Reshaping a minibinder for acetyl esterase

The target is acetyl esterase: MLHKVFKLRELFPELAKESLESLSEARRKHIESVGKANECWAAYREPTLTAYCPDVSPEIDKTSKRISILICPGGSYEFCSFREAEPIALAFNALGYNAFVLNYSVAPVRYPQALLEVSASMALIRNKAEIFHADPQKIAVCGFSAGGHLAASLGVFWNEEFISDTLGIEKCSNKPNAMILGYPVITSGEYTHQGSMNCLLGKNAPKELVEKMSLELQVSENTPPAFIWHTFEDDCVPCENALLFANALRKKNIPFELHIFQNGGHGLSLCNKVTSKFDEQNIPHVSNWFQLCHEWLEVLFNS

The starting binder is: MREEARRKAREQAEEIKKEDPDADVDVYENVRGVYVDAESEEYETKDGRKAREAVFVQYNLKGNLIDSSFTEYLVD

The two are predicted to dock like this:
Amino acid sequence: MLHKVFKLRELFPELAKESLESLSEARRKHIESVGKANECWAAYREPTLTAYCPDVSPEIDKTSKRISILICPGGSYEFCSFREAEPIALAFNALGYNAFVLNYSVAPVRYPQALLEVSASMALIRNKAEIFHADPQKIAVCGFSAGGHLAASLGVFWNEEFISDTLGIEKCSNKPNAMILGYPVITSGEYTHQGSMNCLLGKNAPKELVEKMSLELQVSENTPPAFIWHTFEDDCVPCENALLFANALRKKNIPFELHIFQNGGHGLSLCNKVTSKFDEQNIPHVSNWFQLCHEWLEVLFNS
Amino acid sequence: MREEARRKAREQAEEIKKEDPDADVDVYENVRGVYVDAESEEYETKDGRKAREAVFVQYNLKGNLIDSSFTEYLVD
Repeated sequence: MLHKVFKLRELFPELAKESLESLSEARRKHIESVGKANECWAAYREPTLTAYCPDVSPEIDKTSKRISILICPGGSYEFCSFREAEPIALAFNALGYNAFVLNYSVAPVRYPQALLEVSASMALIRNKAEIFHADPQKIAVCGFSAGGHLAASLGVFWNEEFISDTLGIEKCSNKPNAMILGYPVITSGEYTHQGSMNCLLGKNAPKELVEKMSLELQVSENTPPAFIWHTFEDDCVPCENALLFANALRKKNIPFELHIFQNGGHGLSLCNKVTSKFDEQNIPHVSNWFQLCHEWLEVLFNS
Repeated sequence: MREEARRKAREQAEEIKKEDPDADVDVYENVRGVYVDAESEEYETKDGRKAREAVFVQYNLKGNLIDSSFTEYLVD
């Protein structure tokens, strides 16, 4: 397996202009109290893209290029969750896909830095597709919770001129070919996750910026197809987020698949023992989302 | 049904005020639950940037704590 960490600031110098180094003692203590310190994108870590690309063997057909999944973990724009990172990457590897985990910038870093980082990551994967044995036209962005907001942000904003101008990338090189959204934050309206908006924008951000971060309002004819799943029981990020986005996609005639499972709380990840801290996160029926997603990707990319 | 959620939210708000009497603390509710949203006064980071701390707490209608977050964010 090619397992390599790319330091995004080294590859994209303009990302280095946003240099934030502080993590308050109070924030560190909060992260430690929730038992997530090793998964936190603390002030001491720069943004990285970690490749998980299976080996190529002469015993296997080398003419077929792989589907690639760019993974944005959740964590309220406050940290990057391990449960929605490496376990997801390894699950996609078992399907024969490349996976890439983005440890993107979080609070106190604000919009648009994370969007620039996911854009740079997409361009990197596409431009180096030969190294990864990847098809440059079969790259999905995947995100969970706040990482779902970041993934969907790339889907609706990929063609914003400030992105290509800032990064010095070829236009369209950051375009995702598909979105995979697990219990995503989408809206900045009534059903928002306020903690994520506070982390991304600062408290009391300008009304125009808050409205821009309501991604259901930003869907266009340039938005890629989506696979979306959520649960009815999600009290943290209401399933209205998924419903609002799906409705916006439908209005723009963008293909999507939507699954609202009845049971399960927020942050289920694979919904199985591999990603479960508690027994209620192991829900066999909801875990079917991963196989449904696999089948959707095969139809989308190989038909 | 909401009374337990309201009680827990008020207790959380009082604890935040006790720790930081100058914090701006807001307790609100909707059909989804009861919320505590708090923000410190501005302070200077070690690198001379202006920042605030924010706490978000969410109780469902049954009074269960379903999420909390603590952030530091730059004020520019």

Nothing here is measured in a lab; every structure and every effect is a computed prediction.

Q: Binder loop residue N60 hydrogen-bonds to target D235. Does N60R weaken the interaction?

A: Yes, the predicted interaction is far weaker, and the starting design remains the running best. The mutant cannot be placed reliably on the target. Arginine could pair with aspartate in principle, so its length may be the obstacle.

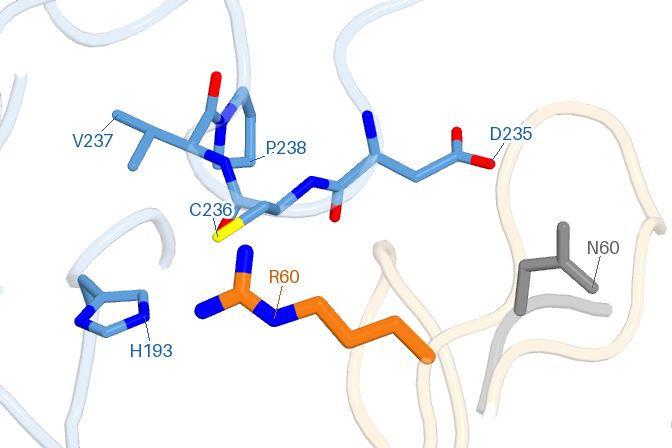
N60R is laid onto the earlier pose near target H193 and D235 to P238, with the old side chain gray, the new one orange and target residues blue. Dashes in these pictures mark polar contacts in a single prediction; some don't hold up in repeat predictions, and the text doesn't count them.

Q: N60T puts a small polar residue in place of the same partner of target D235. How does it stack up against the running best?

A: Far behind in predicted binding, again without a dependable pose. Since both a long and a short replacement fail, asparagine's particular reach and hydrogen-bonding geometry probably matter.

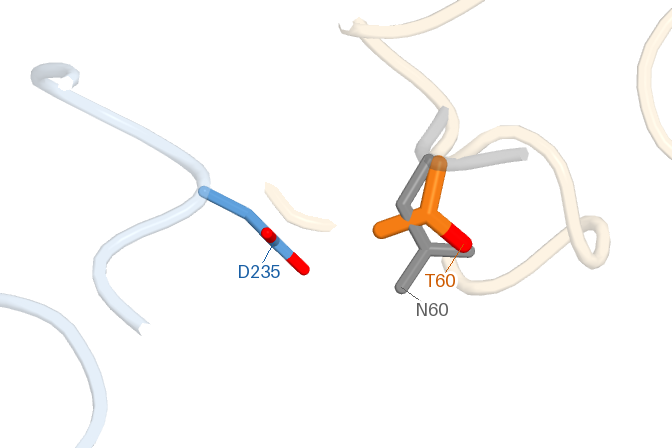
N60T is laid onto the earlier pose beside target D235.

Q: Binder loop residue R32 hydrogen-bonds to the backbone of target E190 and rests against P238. Any binding penalty from R32I?

A: Yes, a predicted penalty. The mutant's placement is uncertain, but isoleucine's side chain cannot donate a hydrogen bond, so the loop plausibly loses an anchor.

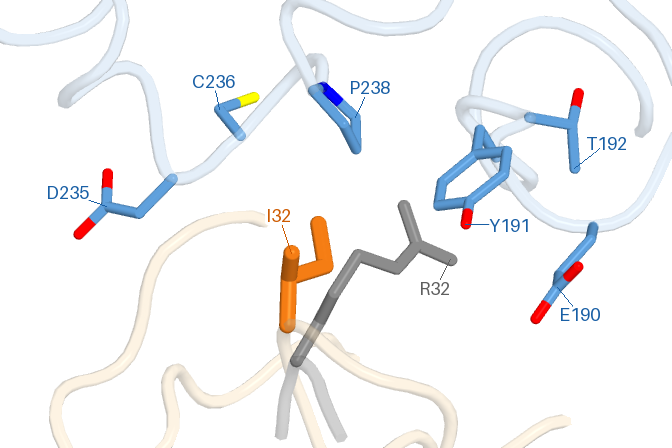
R32I is shown with target E190, Y191, T192, D235, C236 and P238.

Q: Binder loop residues V31 and N64 have no lasting contact with the target. Is binding lost with V31K+N64R?

A: No, predicted binding improves, and this mutant becomes the running best. R64 forms a salt bridge with target D235, while K31 finds no steady partner. Binder R32 gains a hydrogen bond to the backbone of target T192, binder T71 meets target N198, and binder E39 leaves target K203. The new charge pair is the likeliest explanation, though neither swap is tested alone.

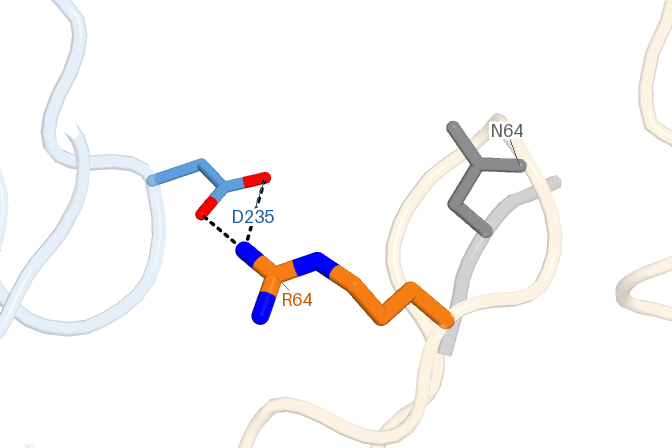
N64R is shown with target D235.

Q: Binder loop residue K46 grazes target E21, and F56, on the binder's fourth strand, lies against target Q194. I only have budget for mutants that improve binding. Does K46E+F56H qualify?

A: It doesn't; predicted binding drops sharply. E46 brushes target E21 and S22, and H56 still meets Q194. Elsewhere, binder D37 loses its salt bridge to target K203, and binder R32 and D67 lose hydrogen bonds to the target backbone at T192 and Q194. Repulsion between glutamates or the more polar ring could be shifting the binder.

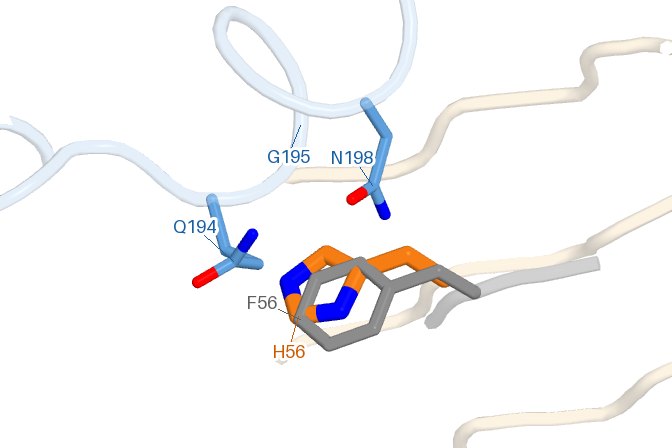
F56H is shown with target Q194, G195 and N198.

Q: On the binder's fifth strand, D67 hydrogen-bonds to target H193 and the backbone of Q194 and G195. Binder S69 touches target G195 and hydrogen-bonds to N198. What does D67Y+S69Q do to target engagement?

A: Much weaker engagement is predicted, with no trustworthy pose. Aspartate suits backbone NH groups and serine fits tight spaces, so larger residues may break these bonds or crowd the site.

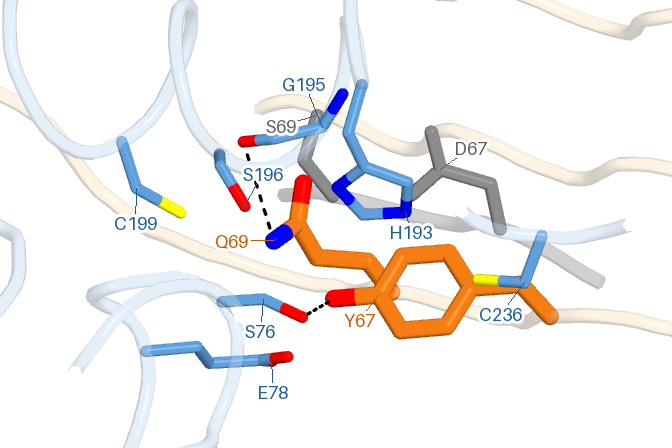
D67Y+S69Q is shown with target residues including E78, H193, G195 and C236.

Q: On the same binder strand, I66 sits against target D235 and C236, while S69 contacts target G195 and N198. Does I66F+S69N weaken the interaction?

A: Yes, the modelled interaction weakens greatly, and no clear binding arrangement emerges. Both swaps add bulk, which suggests crowding, but either could be responsible.

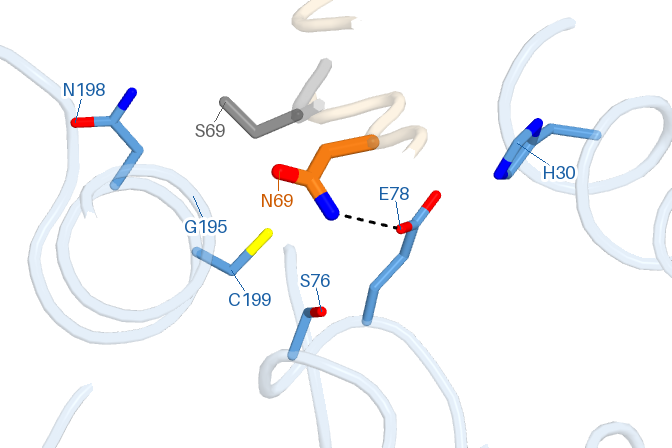
S69N is shown with target residues including E78, G195, N198 and C199.

Q: T45, on the binder's third strand, has no steady target partner, and A54, on the fourth, touches target K203. How does T45S+A54W compare with the running best?

A: Roughly level in predicted binding, so neither swap is kept. S45 remains unengaged, while W54 spreads over target N198, G202 and K203. Binder E39 regains target K203, and binder T71 trades target N198 for a hydrogen bond to R110. There seems to be room for a large ring, but more contact need not bring a benefit.

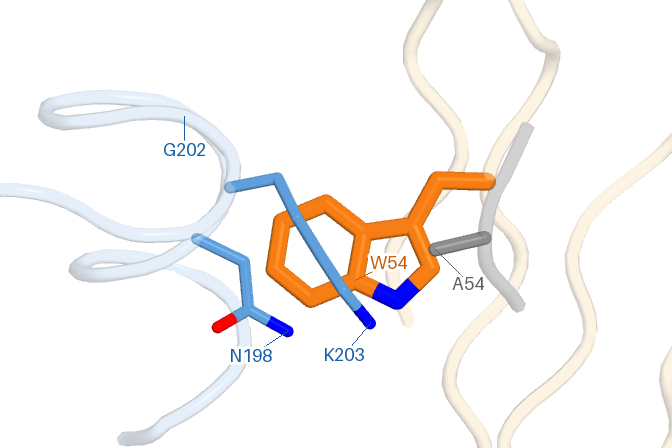
A54W is shown with target N198, G202 and K203.

Q: Binder F56 leans on target Q194, and binder D67 hydrogen-bonds along target H193 to G195. Any binding penalty from F56H+D67Y?

A: Yes, a large predicted penalty, and the new contacts cannot be read with confidence. Losing the aspartate's hydrogen bonds is a plausible cause. Each swap has already appeared in a poor pair, which casts suspicion on both without isolating either.

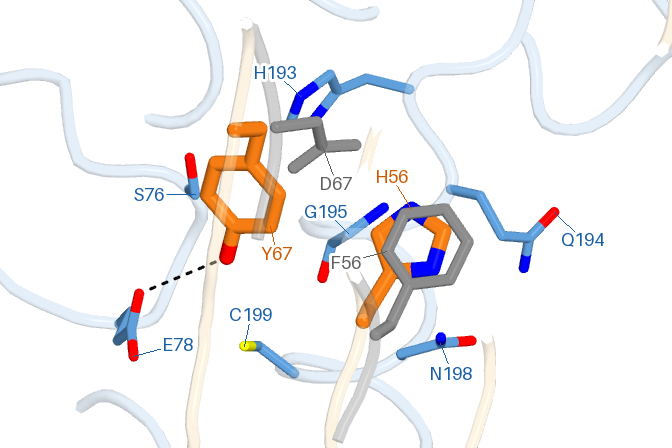
F56H+D67Y is shown with target residues including H193, Q194, G195 and N198.

Q: F70, on the binder's fifth strand, nestles against target helix residues A26, R27 and H30, and its backbone hydrogen-bonds to R27. Binder F56 touches target Q194. Is binding lost with F56N+F70Y?

A: Yes, computed binding declines steeply, leaving the pose unresolved. Asparagine may give up useful aromatic packing, or tyrosine's hydroxyl may fit poorly against the helix.

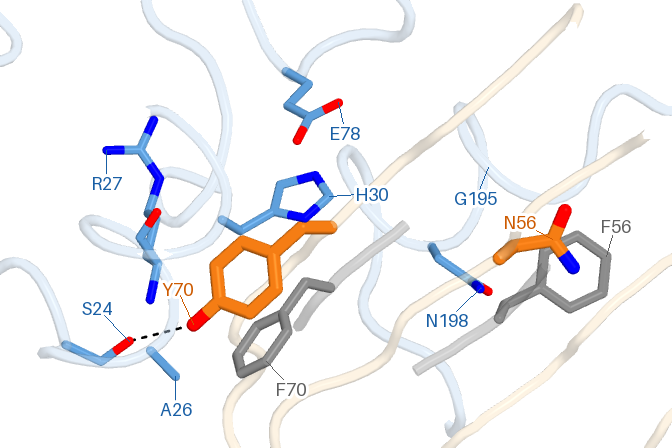
F56N+F70Y is shown with target residues including A26, R27, H30, G195 and N198.

Q: E72, on the binder's fifth strand, hydrogen-bonds through its backbone to target R110. My budget covers only improved binders. Does E72P qualify?

A: It qualifies; predicted binding goes up, and the swap joins the running best. P72 keeps that bond and settles against target L23 and R27. Binder D47 gains a hydrogen bond to target S22, the backbone of binder F70 gains one to target E78, and binder L74 reaches target L23. Proline retains the carbonyl that can accept arginine's hydrogen bond, and its ring probably adds nonpolar contact while stiffening the chain.

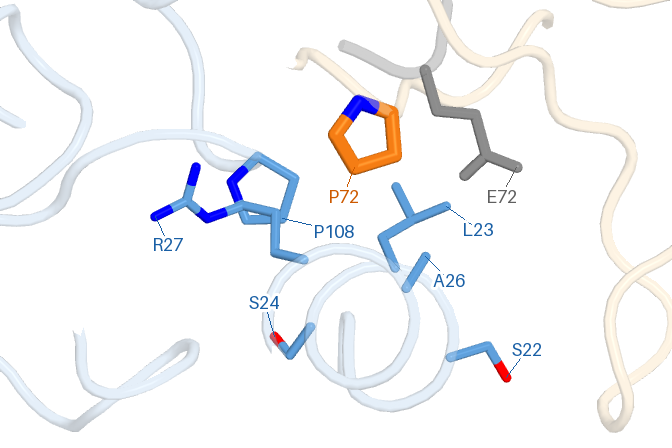
E72P is shown with target residues including L23, R27 and P108.

Q: Binder R64 forms a salt bridge with target D235, and binder S69 still contacts target G195 and N198. What should R64K+S69N do to target engagement?

A: Engagement is expected to be far weaker, and the mutant has no reliable placement. Lysine keeps the charge but lacks arginine's forked hydrogen-bonding group. Every mutant that enlarges S69 has fared badly, suggesting a tight space, although each carries another swap.

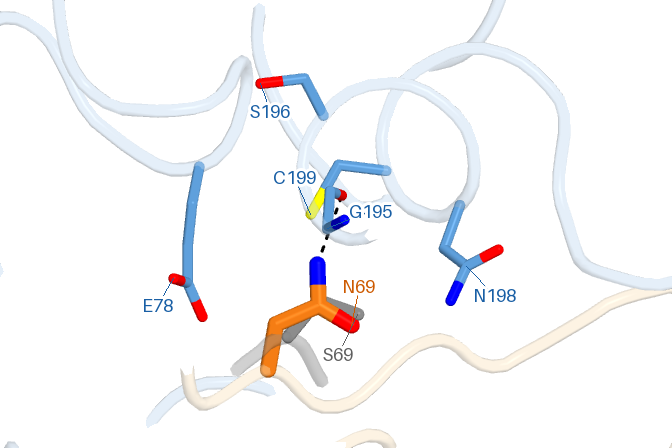
S69N is shown with target E78, G195, S196, N198 and C199.

Q: Y43, on the binder's third strand, skims target L23 and A26, and binder loop residue D47 hydrogen-bonds to target S22. Does Y43E+D47A weaken the interaction?

A: Yes, by a wide predicted margin. Neither new residue holds a target contact, binder S69 slips off target G195, and binder F70 loses its backbone bond to target E78. Removing D47's hydrogen bond or Y43's aromatic support may loosen the fifth strand's fit.

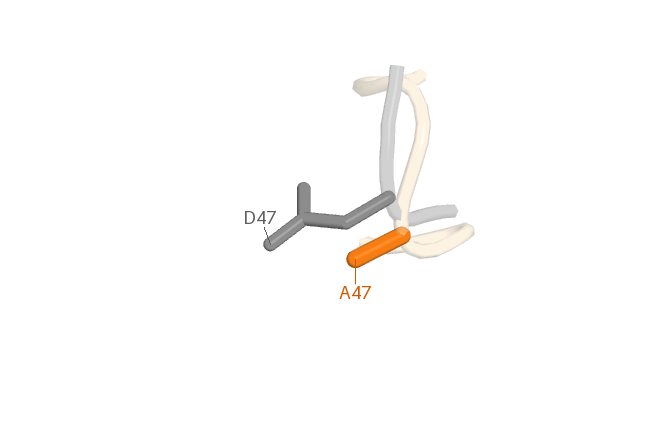
D47A is shown with the old binder laid onto the new pose and no target residue near enough to draw.

Q: E39, on the binder's second strand, lies at the edge of target K203 and N204, and binder I66 touches target D235. How does E39V+I66V stack up against the running best?

A: Ahead of it in predicted binding, so both swaps are kept. V39 only grazes target K203, while V66 contacts target C236 as well as D235. The smaller side chain at 66 may seat better, but these modest contact changes do not clearly explain the gain or assign it to either swap.

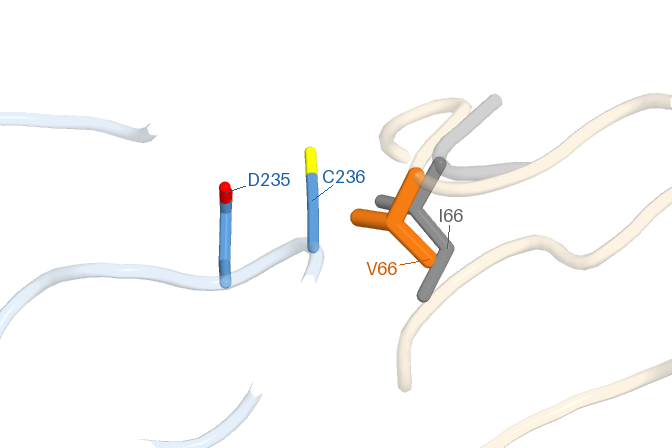
I66V is shown with target D235 and C236.

The best design overall carries V31K+E39V+N64R+I66V+E72P. Its interface is confidently modelled, and its predicted binding is far better than the start's. Its sequence is: MREEARRKAREQAEEIKKEDPDADVDVYENKRGVYVDAVSEEYETKDGRKAREAVFVQYNLKGRLVDSSFTPYLVD

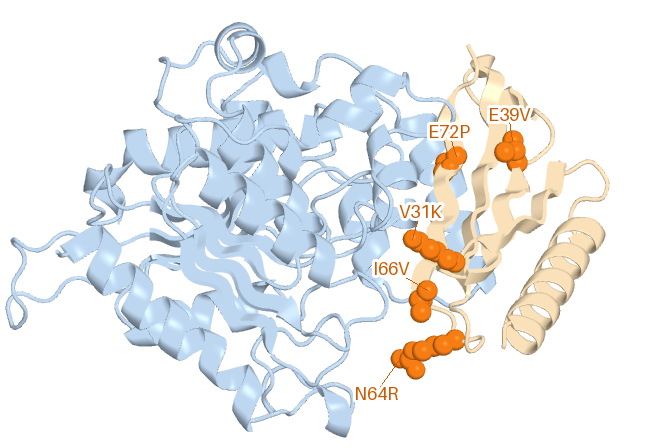
The whole final complex has the target in pale blue and the binder in pale orange, with side chains that differ from the start as orange spheres.

The predictions favor a binder whose fifth strand fits closely: a compact nonpolar residue at 66, aspartate at 67 for target H193 to G195, a small serine at 69, phenylalanine at 70 against target H30, and proline at 72 against target L23 and P108. Of these, only the proline is supported by a single swap.

Around that strand, they favor arginine at binder 32 for the target backbone, phenylalanine at 56 for target Q194, and complementary charges. In the final model, binder R64, D37 and K31 pair with target D235, K203 and E190, respectively. Asparagine at binder 60 is strongly preferred in the starting design, although it is not among the final contacts.

They disfavor the mutants that add bulk at binder 66, 67 or 69, make 56 polar, or remove Y43 and D47 together. A large ring at 54 appears tolerated, with no predicted reward.